The target is a Clp ATPase C-terminal domain-containing protein from Actinomycetes.

Target sequence: MRITLTVTDTARSWLADAGYDPVFGARPLRRLVQTAIGDPLTRELLAGTVRDGDNVLVDVTPNQHGLAVRKA

Starting antibody Fv, numbered sequentially along each chain: VH: QVQLVQSGAEVKKPGASVKVSCRASGYSFTNALFSWVRQAPGQGLEWMGWIIVSDGDIDYSQKLQGRVTMTTDTSTNTVYMELRTLQSDDTAVYYCARNPLGGRRRRGPSDKMVWGQGTTVTVSS VL: DVVMTQSPLSLPVTLGQPASISCRSSQSLLFILGIDLLNWFQQGPGQSPRRLIYKASDRASGVPDRFSGSGSGTDFTLKISRVEAEDVGVYYCMQSRSDRWTFGGGTKVEIK

Predicted starting complex, target first:
């Protein structure tokens, strides 16, 4: 799959910090990234709103409950 | 608050197996990683393995791979560690610990690492 | 496996004085998001361990601010700014960067 992801600084902070309690292991951290970015991206791919070759932006949702994935 | 209560002390002969239980009370059994750590008398801490309850993802220490099995029972909120083919150098206190994976409760008891009281396993001839 | 080396093995300190414990890993513990997956644990005599520090420098809930962690990559330090009687015990670093976690050998802190 040839998708370019750009993760905003706010999204990085959200993943690393106060929205989640202690991150303590590599596999749990990968799971967080999968659920917060990977799963939304998969949904957009299945819906056809993101396609092979697209540039995709990852940013915090307005309500700060998660991350949004959208075509740049 | 989350509490971990482990099963009682065990005395075993070499070659036997032991299965230690770790019952979690409080919130968030399935949104957690459980780990097992042992400590031989007068020695340091030795990590044995971890299990993620929600999907059964597991890893074991290289030293114990093949002799240790970890399982969960969500109906009783219990994690088990079984160590087979016991030898005298398996004599130790065995601890379970729960690490939160973050998530639904943003604050509260599920937000911190909790340890069980330890289970003494003695392996003697 | 990632080898964790602590020093010193024994650290006698005077009450009220600072203490510093070193931990060195055989591989970088830096992971995605700029996070070092290094933990510090404390175990008092006859007690279960408890976590003091995670992500190299973040204090766990309920840990007094006299405990601080620093470092990145392969070199890490735990500091106690003013040792209290309740701080006696053995301190362990542990890496969780690998799927197979490993502890350091421990540092015994005792009041002299």
């Amino acid at each position: 799959m040839r998708i370019t992801l750009t993760v905003t600084d706010t999204a990085r902070s959200w993943l690393a910090d106060a929205g989640y309690d202690p991150v303590f292991g590599a596999r749990p951290l990968r799971r967080l990234v999968q659920t917060a970015i990977g799963d939304p991206l998969t949904r957009e791919l299945l819906a056809g709103t993101v396609r092979d070759g697209d540039n995709v932006l990852v940013d915090v949702t307005p309500n700060q409950h998660g991350l949004a994935v959208r075509k740049a | 608050q989350v509490q971990l209560v482990q099963s009682g002390a065990e005395v075993k002969k070499p070659g036997a197996s032991v299965k230690v239980s770790c019952r979690a009370s409080g919130y968030s059994f399935t949104n957690a990683l459980f780990s097992w750590v042992r400590q031989a008398p007068g020695q340091g801490l030795e990590w044995m393995g971890w299990i993620i309850v929600s999907d059964g993802d597991i890893d074991y220490s290289q030293k114990l791979q093949g002799r240790v099995t970890m399982t969960t029972d969500t109906s009783t909120n219990t994690v088990y560690m079984e160590l087979r083919t016991l030898q005298s150098d398996d004599t130790a206190v065995y601890y379970c610990a729960r690490n939160p994976l973050g998530g639904r409760r943003r604050r509260g008891p599920s937000d911190k690492m909790v340890w069980g009281q330890g289970t003494t396993v003695t392996v003697s001839s | 496996d990632v080898v964790m080396t602590q020093s010193p093995l024994s650290l006698p300190v005077t009450l009220g004085q600072p203490a510093s414990i070193s931990c060195r890993s055989s591989q970088s513990l830096l992971f995605i998001l700029g996070i070092d997956l290094l933990n510090w644990f404390q175990q008092g005599p006859g007690q279960s361990p408890r976590r003091l520090i995670y992500k190299a420098s973040d204090r766990a809930s309920g840990v007094p601010d006299r405990f601080s962690g620093s470092g990145s990559g392969t070199d890490f330090t735990l500091k106690i700014s003013r040792v209290e009687a309740e701080d006696v015990g053995v301190y362990y670093c542990m890496q969780s960067r690998s799927d197979r976690w490993t502890f350091g050998g421990g540092t015994k802190v005792e009041i002299k």

All structures and shifts in binding are predictions, not measurements.

The first mutant carries VH N99D, in CDR-H3, where the asparagine rests against target F24. It is predicted to perform better against the target than the starting design and becomes the parent. The aspartate keeps that contact, while VH P100 joins it at F24, VH G103 forms a backbone hydrogen bond with target D21, and VH R104 reaches target Y20. The gain may therefore come from a better-placed loop.

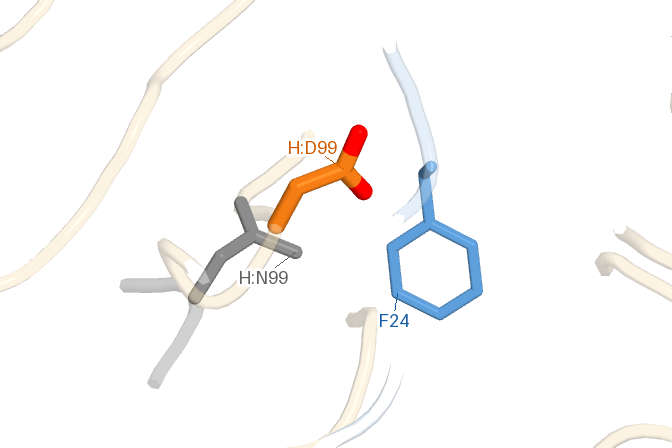
VH N99D beside target F24, with the old side chain gray, the new one orange and the target blue. Throughout, dashed lines are the polar contacts of just the one model drawn; some don't hold up in repeat predictions, and the text doesn't count them.

The next mutant combines VH D99N/D111A with VL S96N. In the parent, VH D99 touches target F24, VH D111 lies near the like-charged target D21, and VL S96, in CDR-L3, hydrogen-bonds to the backbone of target F24 and A26. As modelled, it engages the target less strongly than the parent does and is dropped. No reliable pose emerges, and the three effects cannot be separated.

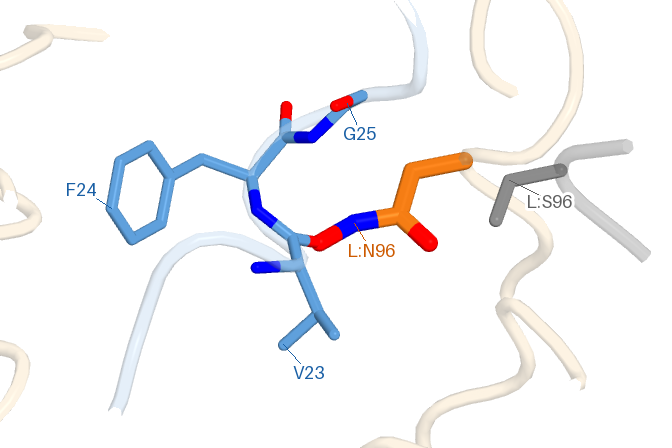
VL S96N with target V23, F24 and G25.

VL I35W enlarges a CDR-L1 residue that contacts target L29. Introducing it is expected to lower binding, so the parent stays. The complex is too uncertain for contacts to explain the loss.

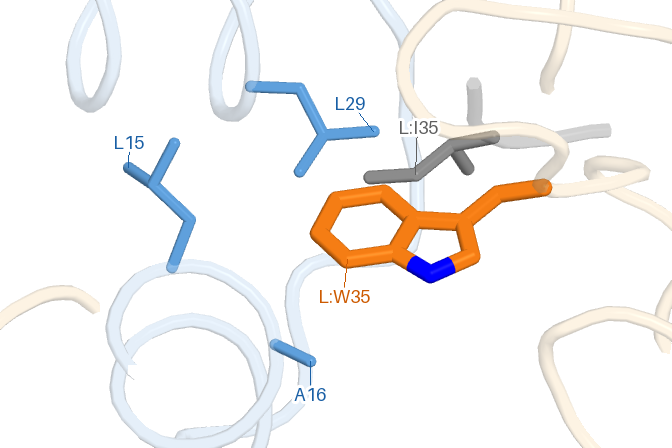
VL I35W with target L15, A16 and L29.

VH L33A shortens a CDR-H1 leucine that lies against target P28. This mutant is predicted to perform worse than the parent and is set aside. The alanine makes no steady contact and VH R104 leaves target Y20, although VL D99 gains a salt bridge to target R30. Lost nonpolar packing is the likely cost.

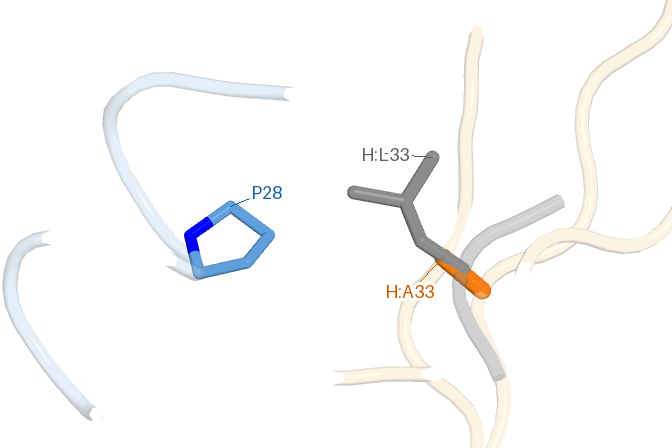
VH L33A with target P28.

VH G102K/R104N is paired with VL I35V. VH G102 grazes target Y20 through V23 and L32, VH R104 contacts target W14 and Y20, and VL I35 meets target L29. The mutant is computed to engage the target less strongly than the parent, which is retained. With no dependable pose, the loss cannot be traced to any one change.

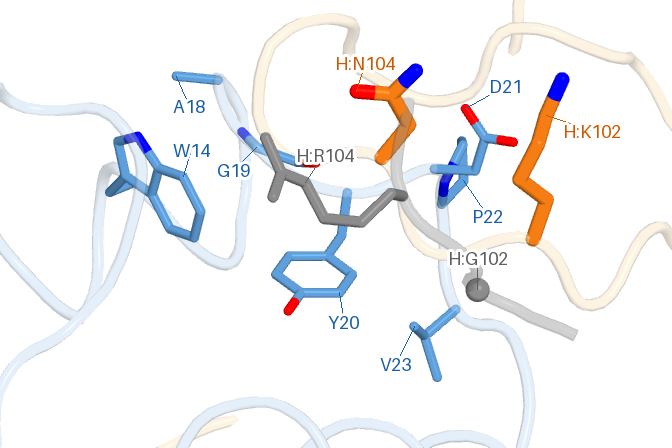
VH G102K/R104N laid onto the parent's pose, with target W14 and A18 through V23.

VH P100W replaces the CDR-H3 proline that sits against target F24. The change is expected to lower binding and is not kept. The tryptophan only brushes target Y20, D21 and P22, and the backbone bond from VH G103 to target D21 disappears. Despite new VL contacts with target V23 and R30, the result suggests that proline helps by shaping the loop and covering F24.

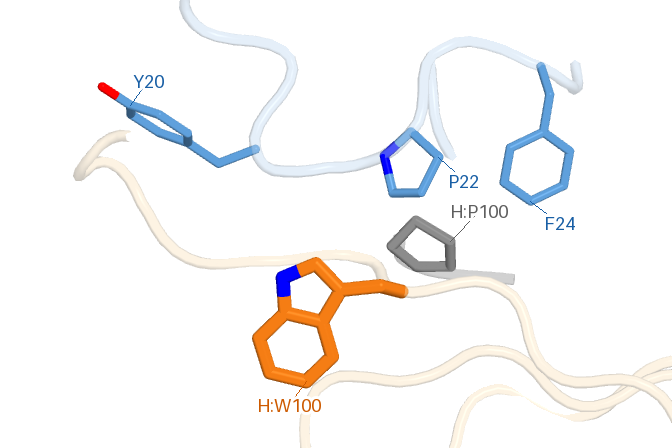
VH P100W with target Y20, P22 and F24.

VL F31Y adds a hydroxyl to a CDR-L1 ring that contacts target A26 and L29. The mutant is predicted to perform better than the parent and replaces it. Tyrosine preserves both contacts and adds a hydrogen bond to target R30, a plausible source of the gain.

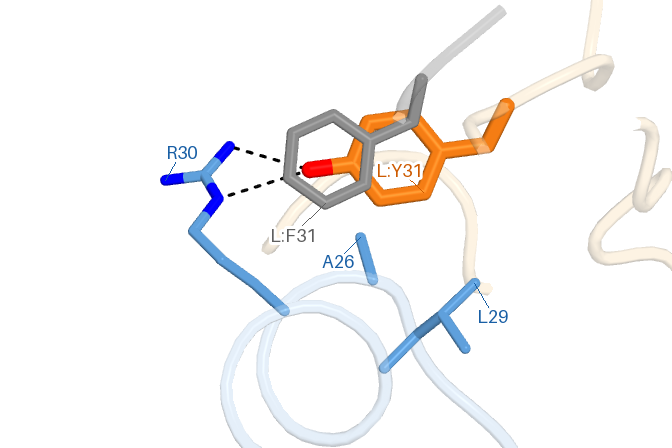
VL F31Y with target A26, L29 and R30.

VL I35W is now made in the parent carrying VL Y31, where the isoleucine still touches target L29. In the model, this mutant engages the target far less strongly than the parent does, and it is discarded. It has no reliable pose, so the cause remains open.

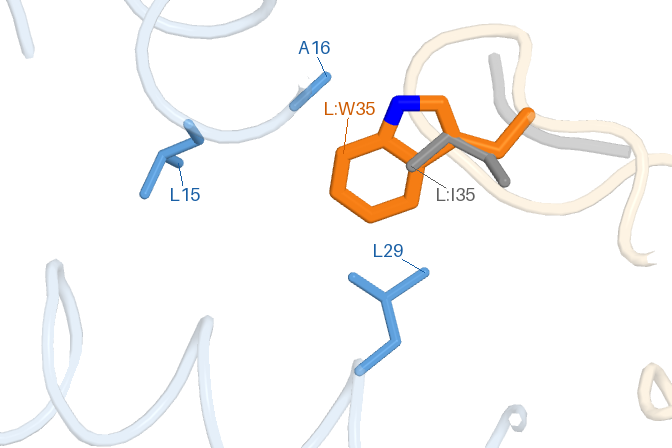
VL I35W laid onto the parent's pose, with target L15, A16 and L29.

Another mutant joins VH L101G to VL L33M/S96A. VH L101 contacts target P28, VL L33 contacts target L15, and VL S96 bonds to the backbone of target F24 and A26. Introducing these changes is expected to lower binding sharply, and the parent stands. The pose is uncertain. Removing the VH leucine side chain or the serine hydroxyl could contribute, but neither is tested alone.

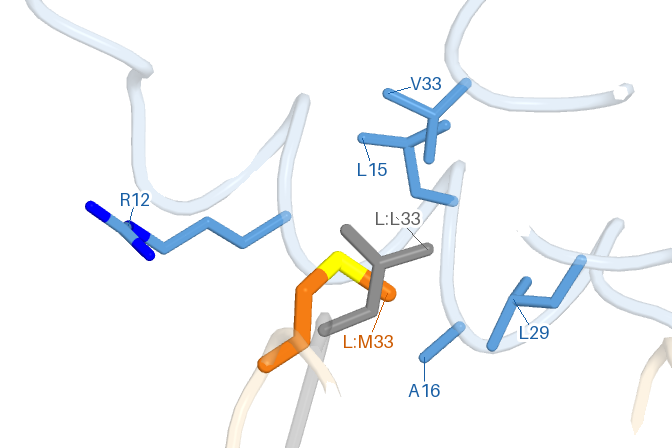
VL L33M with target R12, L15, A16, L29 and V33.

VL I35W/D58Y/W101Y alters all three light-chain CDRs. In the parent, VL I35 touches target L29, VL D58 sits near the like-charged target D17, and VL W101 skims target F24 and G25. The mutant is predicted to perform better than the parent, and all three changes carry forward. VL W35 spreads across target R12, L15, A16 and L29, VL Y58 meets target A16, and VL Y101 only grazes target G25. VL L33 shifts from target L15 to V7 and R12, while salt bridges to target D17 and D21 are lost. Broader packing and less charge repulsion may account for the gain. Since VL I35W alone is unfavorable in two parents, the tryptophan appears to need one or both accompanying changes.

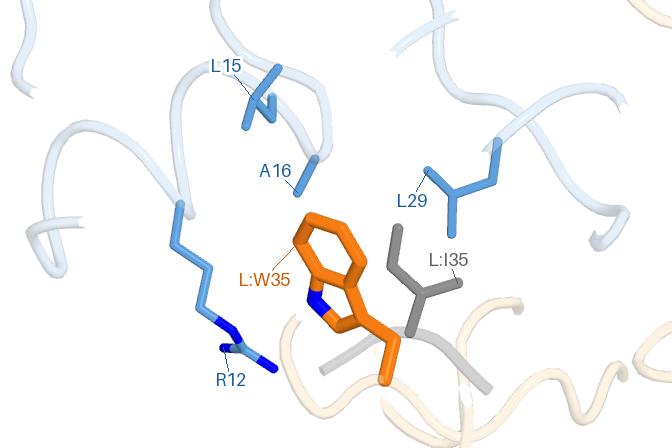
VL I35W with target R12, L15, A16 and L29.

VL Y31I puts a branched aliphatic side chain in place of the tyrosine, which in this parent contacts target A26 and L29 without the bond to R30. The mutant is computed to engage the target far less strongly than the parent and is dropped. No trustworthy pose results, but the site may need a flat aromatic ring.

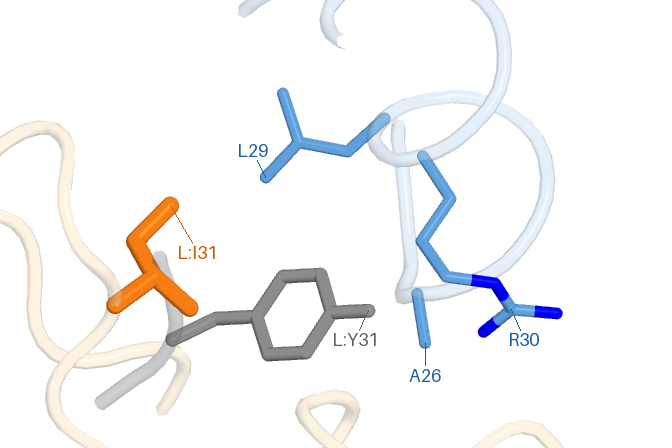
VL Y31I with target A26, L29 and R30.

VL Y31V places a smaller residue at the same contact with target A26 and L29. This change is expected to lower binding greatly, so tyrosine stays. Valine reaches only L29, and VL I32 and VH L101 lose their contacts with target L29 and P28, respectively. Together with the isoleucine result, this suggests that hydrophobicity alone does not replace the ring.

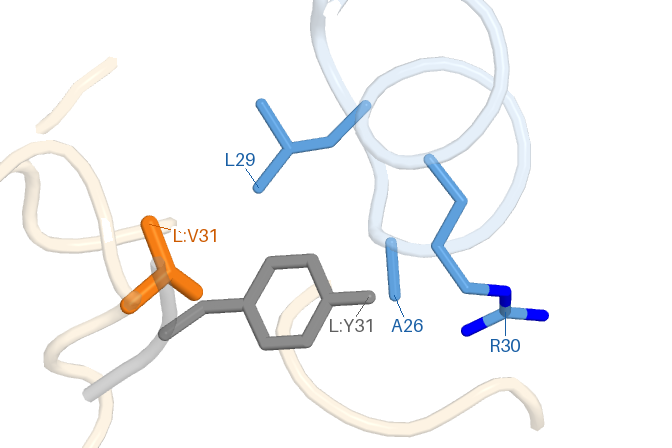
VL Y31V with target A26, L29 and R30.

VH D111I removes a CDR-H3 charge that has no steady target contact in this parent. The mutant is predicted to perform about on par with the parent, which is kept. Isoleucine touches target D21 and VH D57 gains a salt bridge to target R31, but VL contacts with target R12 and G25 are lost. These shifts may roughly cancel.

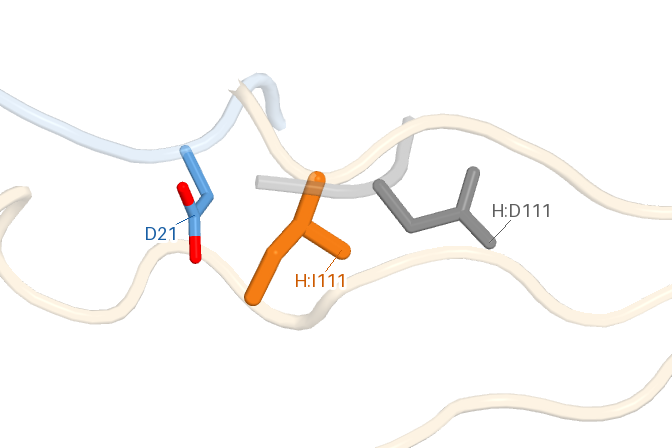
VH D111I with target D21.

VL K55L replaces a CDR-L2 lysine that hydrogen-bonds to the backbone of target V23. As modelled, the mutant engages the target more strongly than the parent does and takes its place. Leucine settles against target A16, beside VL W35 and Y58, where a nonpolar side chain probably fits better than a charged one. CDR-H3 also adjusts: VH R104 takes over the backbone bond to target D21, VH R105 reaches target W14, and VH L101 moves from target P28 to R31, which loses its salt bridge to VH D55.

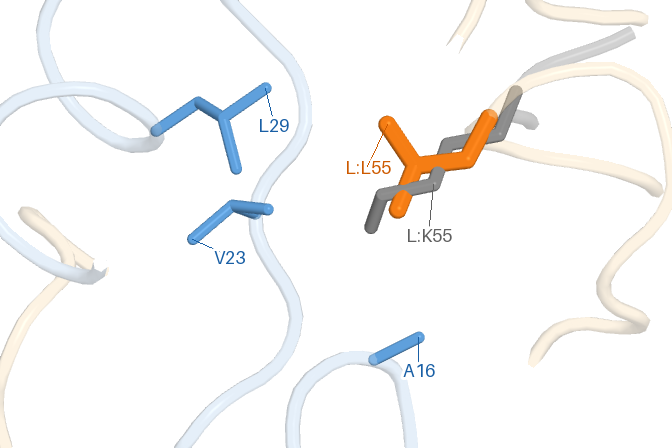
VL K55L with target A16, V23 and L29.

VH D99S exchanges the aspartate against target F24 for a small neutral residue. Introducing it is expected to lower binding substantially, and it is not adopted. Serine still touches F24, but VH P100 loses that contact and VH R105 leaves target W14. As in the comparison with asparagine, aspartate seems to act through the surrounding loop.

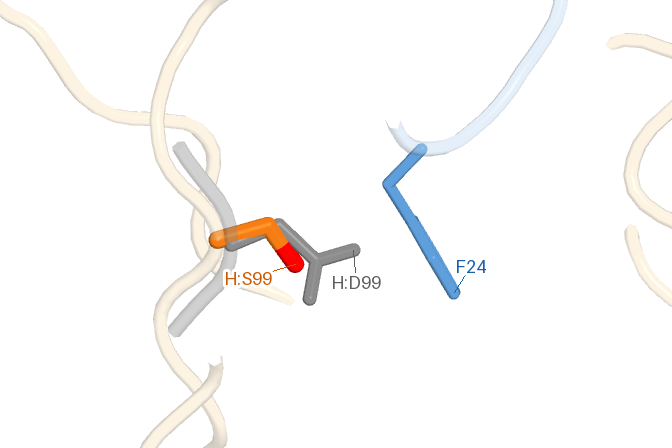
VH D99S with target F24.

VH G103F adds a ring at a CDR-H3 glycine that lightly contacts target Y20, R31, L32 and T35. The mutant is predicted to perform worse than the parent and is set aside. Phenylalanine lies against target W14, G19 and Y20, while VH R105 loses W14 and G19 and VH L101 loses target R31. The ring probably competes for a surface the loop already uses.

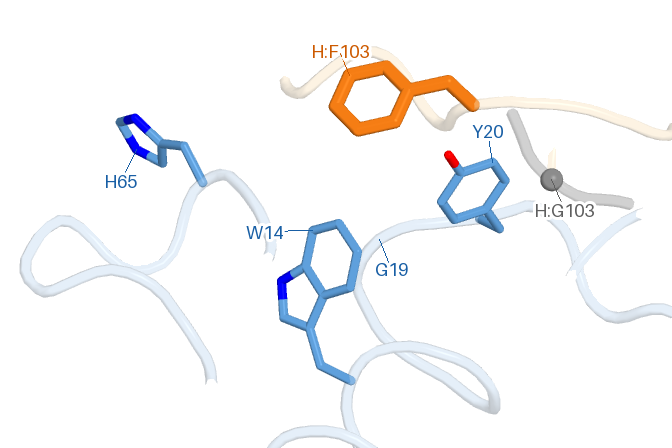
VH G103F with target W14, G19, Y20 and H65, the parent laid onto the mutant's pose.

The best design overall carries VH N99D and VL F31Y/I35W/K55L/D58Y/W101Y. It is predicted to bind far better than the starting Fv, and its interface is modelled with confidence.

Final sequence: VH: QVQLVQSGAEVKKPGASVKVSCRASGYSFTNALFSWVRQAPGQGLEWMGWIIVSDGDIDYSQKLQGRVTMTTDTSTNTVYMELRTLQSDDTAVYYCARDPLGGRRRRGPSDKMVWGQGTTVTVSS VL: DVVMTQSPLSLPVTLGQPASISCRSSQSLLYILGWDLLNWFQQGPGQSPRRLIYLASYRASGVPDRFSGSGSGTDFTLKISRVEAEDVGVYYCMQSRSDRYTFGGGTKVEIK

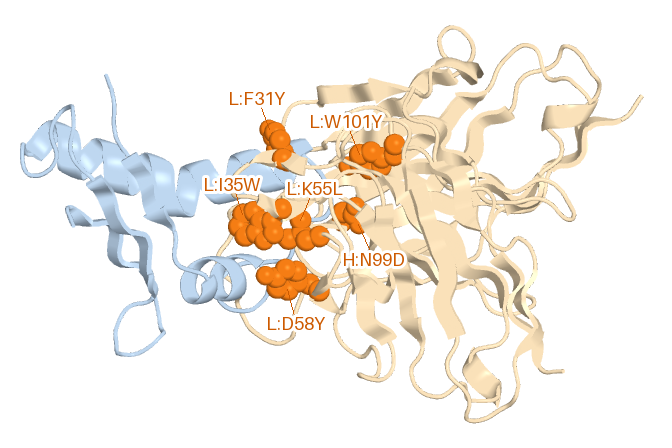
The final complex, with the target pale blue, the binder pale orange and side chains that differ from the start as orange spheres.

The predictions favor a binder that covers target A16, A26 and L29 with aromatic and nonpolar side chains: a ring at VL 31, preferably tyrosine, leucine at VL 55, and tryptophan at VL 35 when accompanied by tyrosines at VL 58 and 101. At target F24 they favor aspartate at VH 99 and proline at VH 100, with VH R104 through R106 lying along target G19 to D21. The favored design also retains hydrogen bonds from VL S96 to the target backbone and salt bridges from VH D57 and VL D99 to target R27, although no single change tests these. The predictions argue against isoleucine or valine at VL 31, asparagine or serine at VH 99, bulky aromatics at VH 100 or 103, trimming VH L33 to alanine, and introducing VL W35 on its own.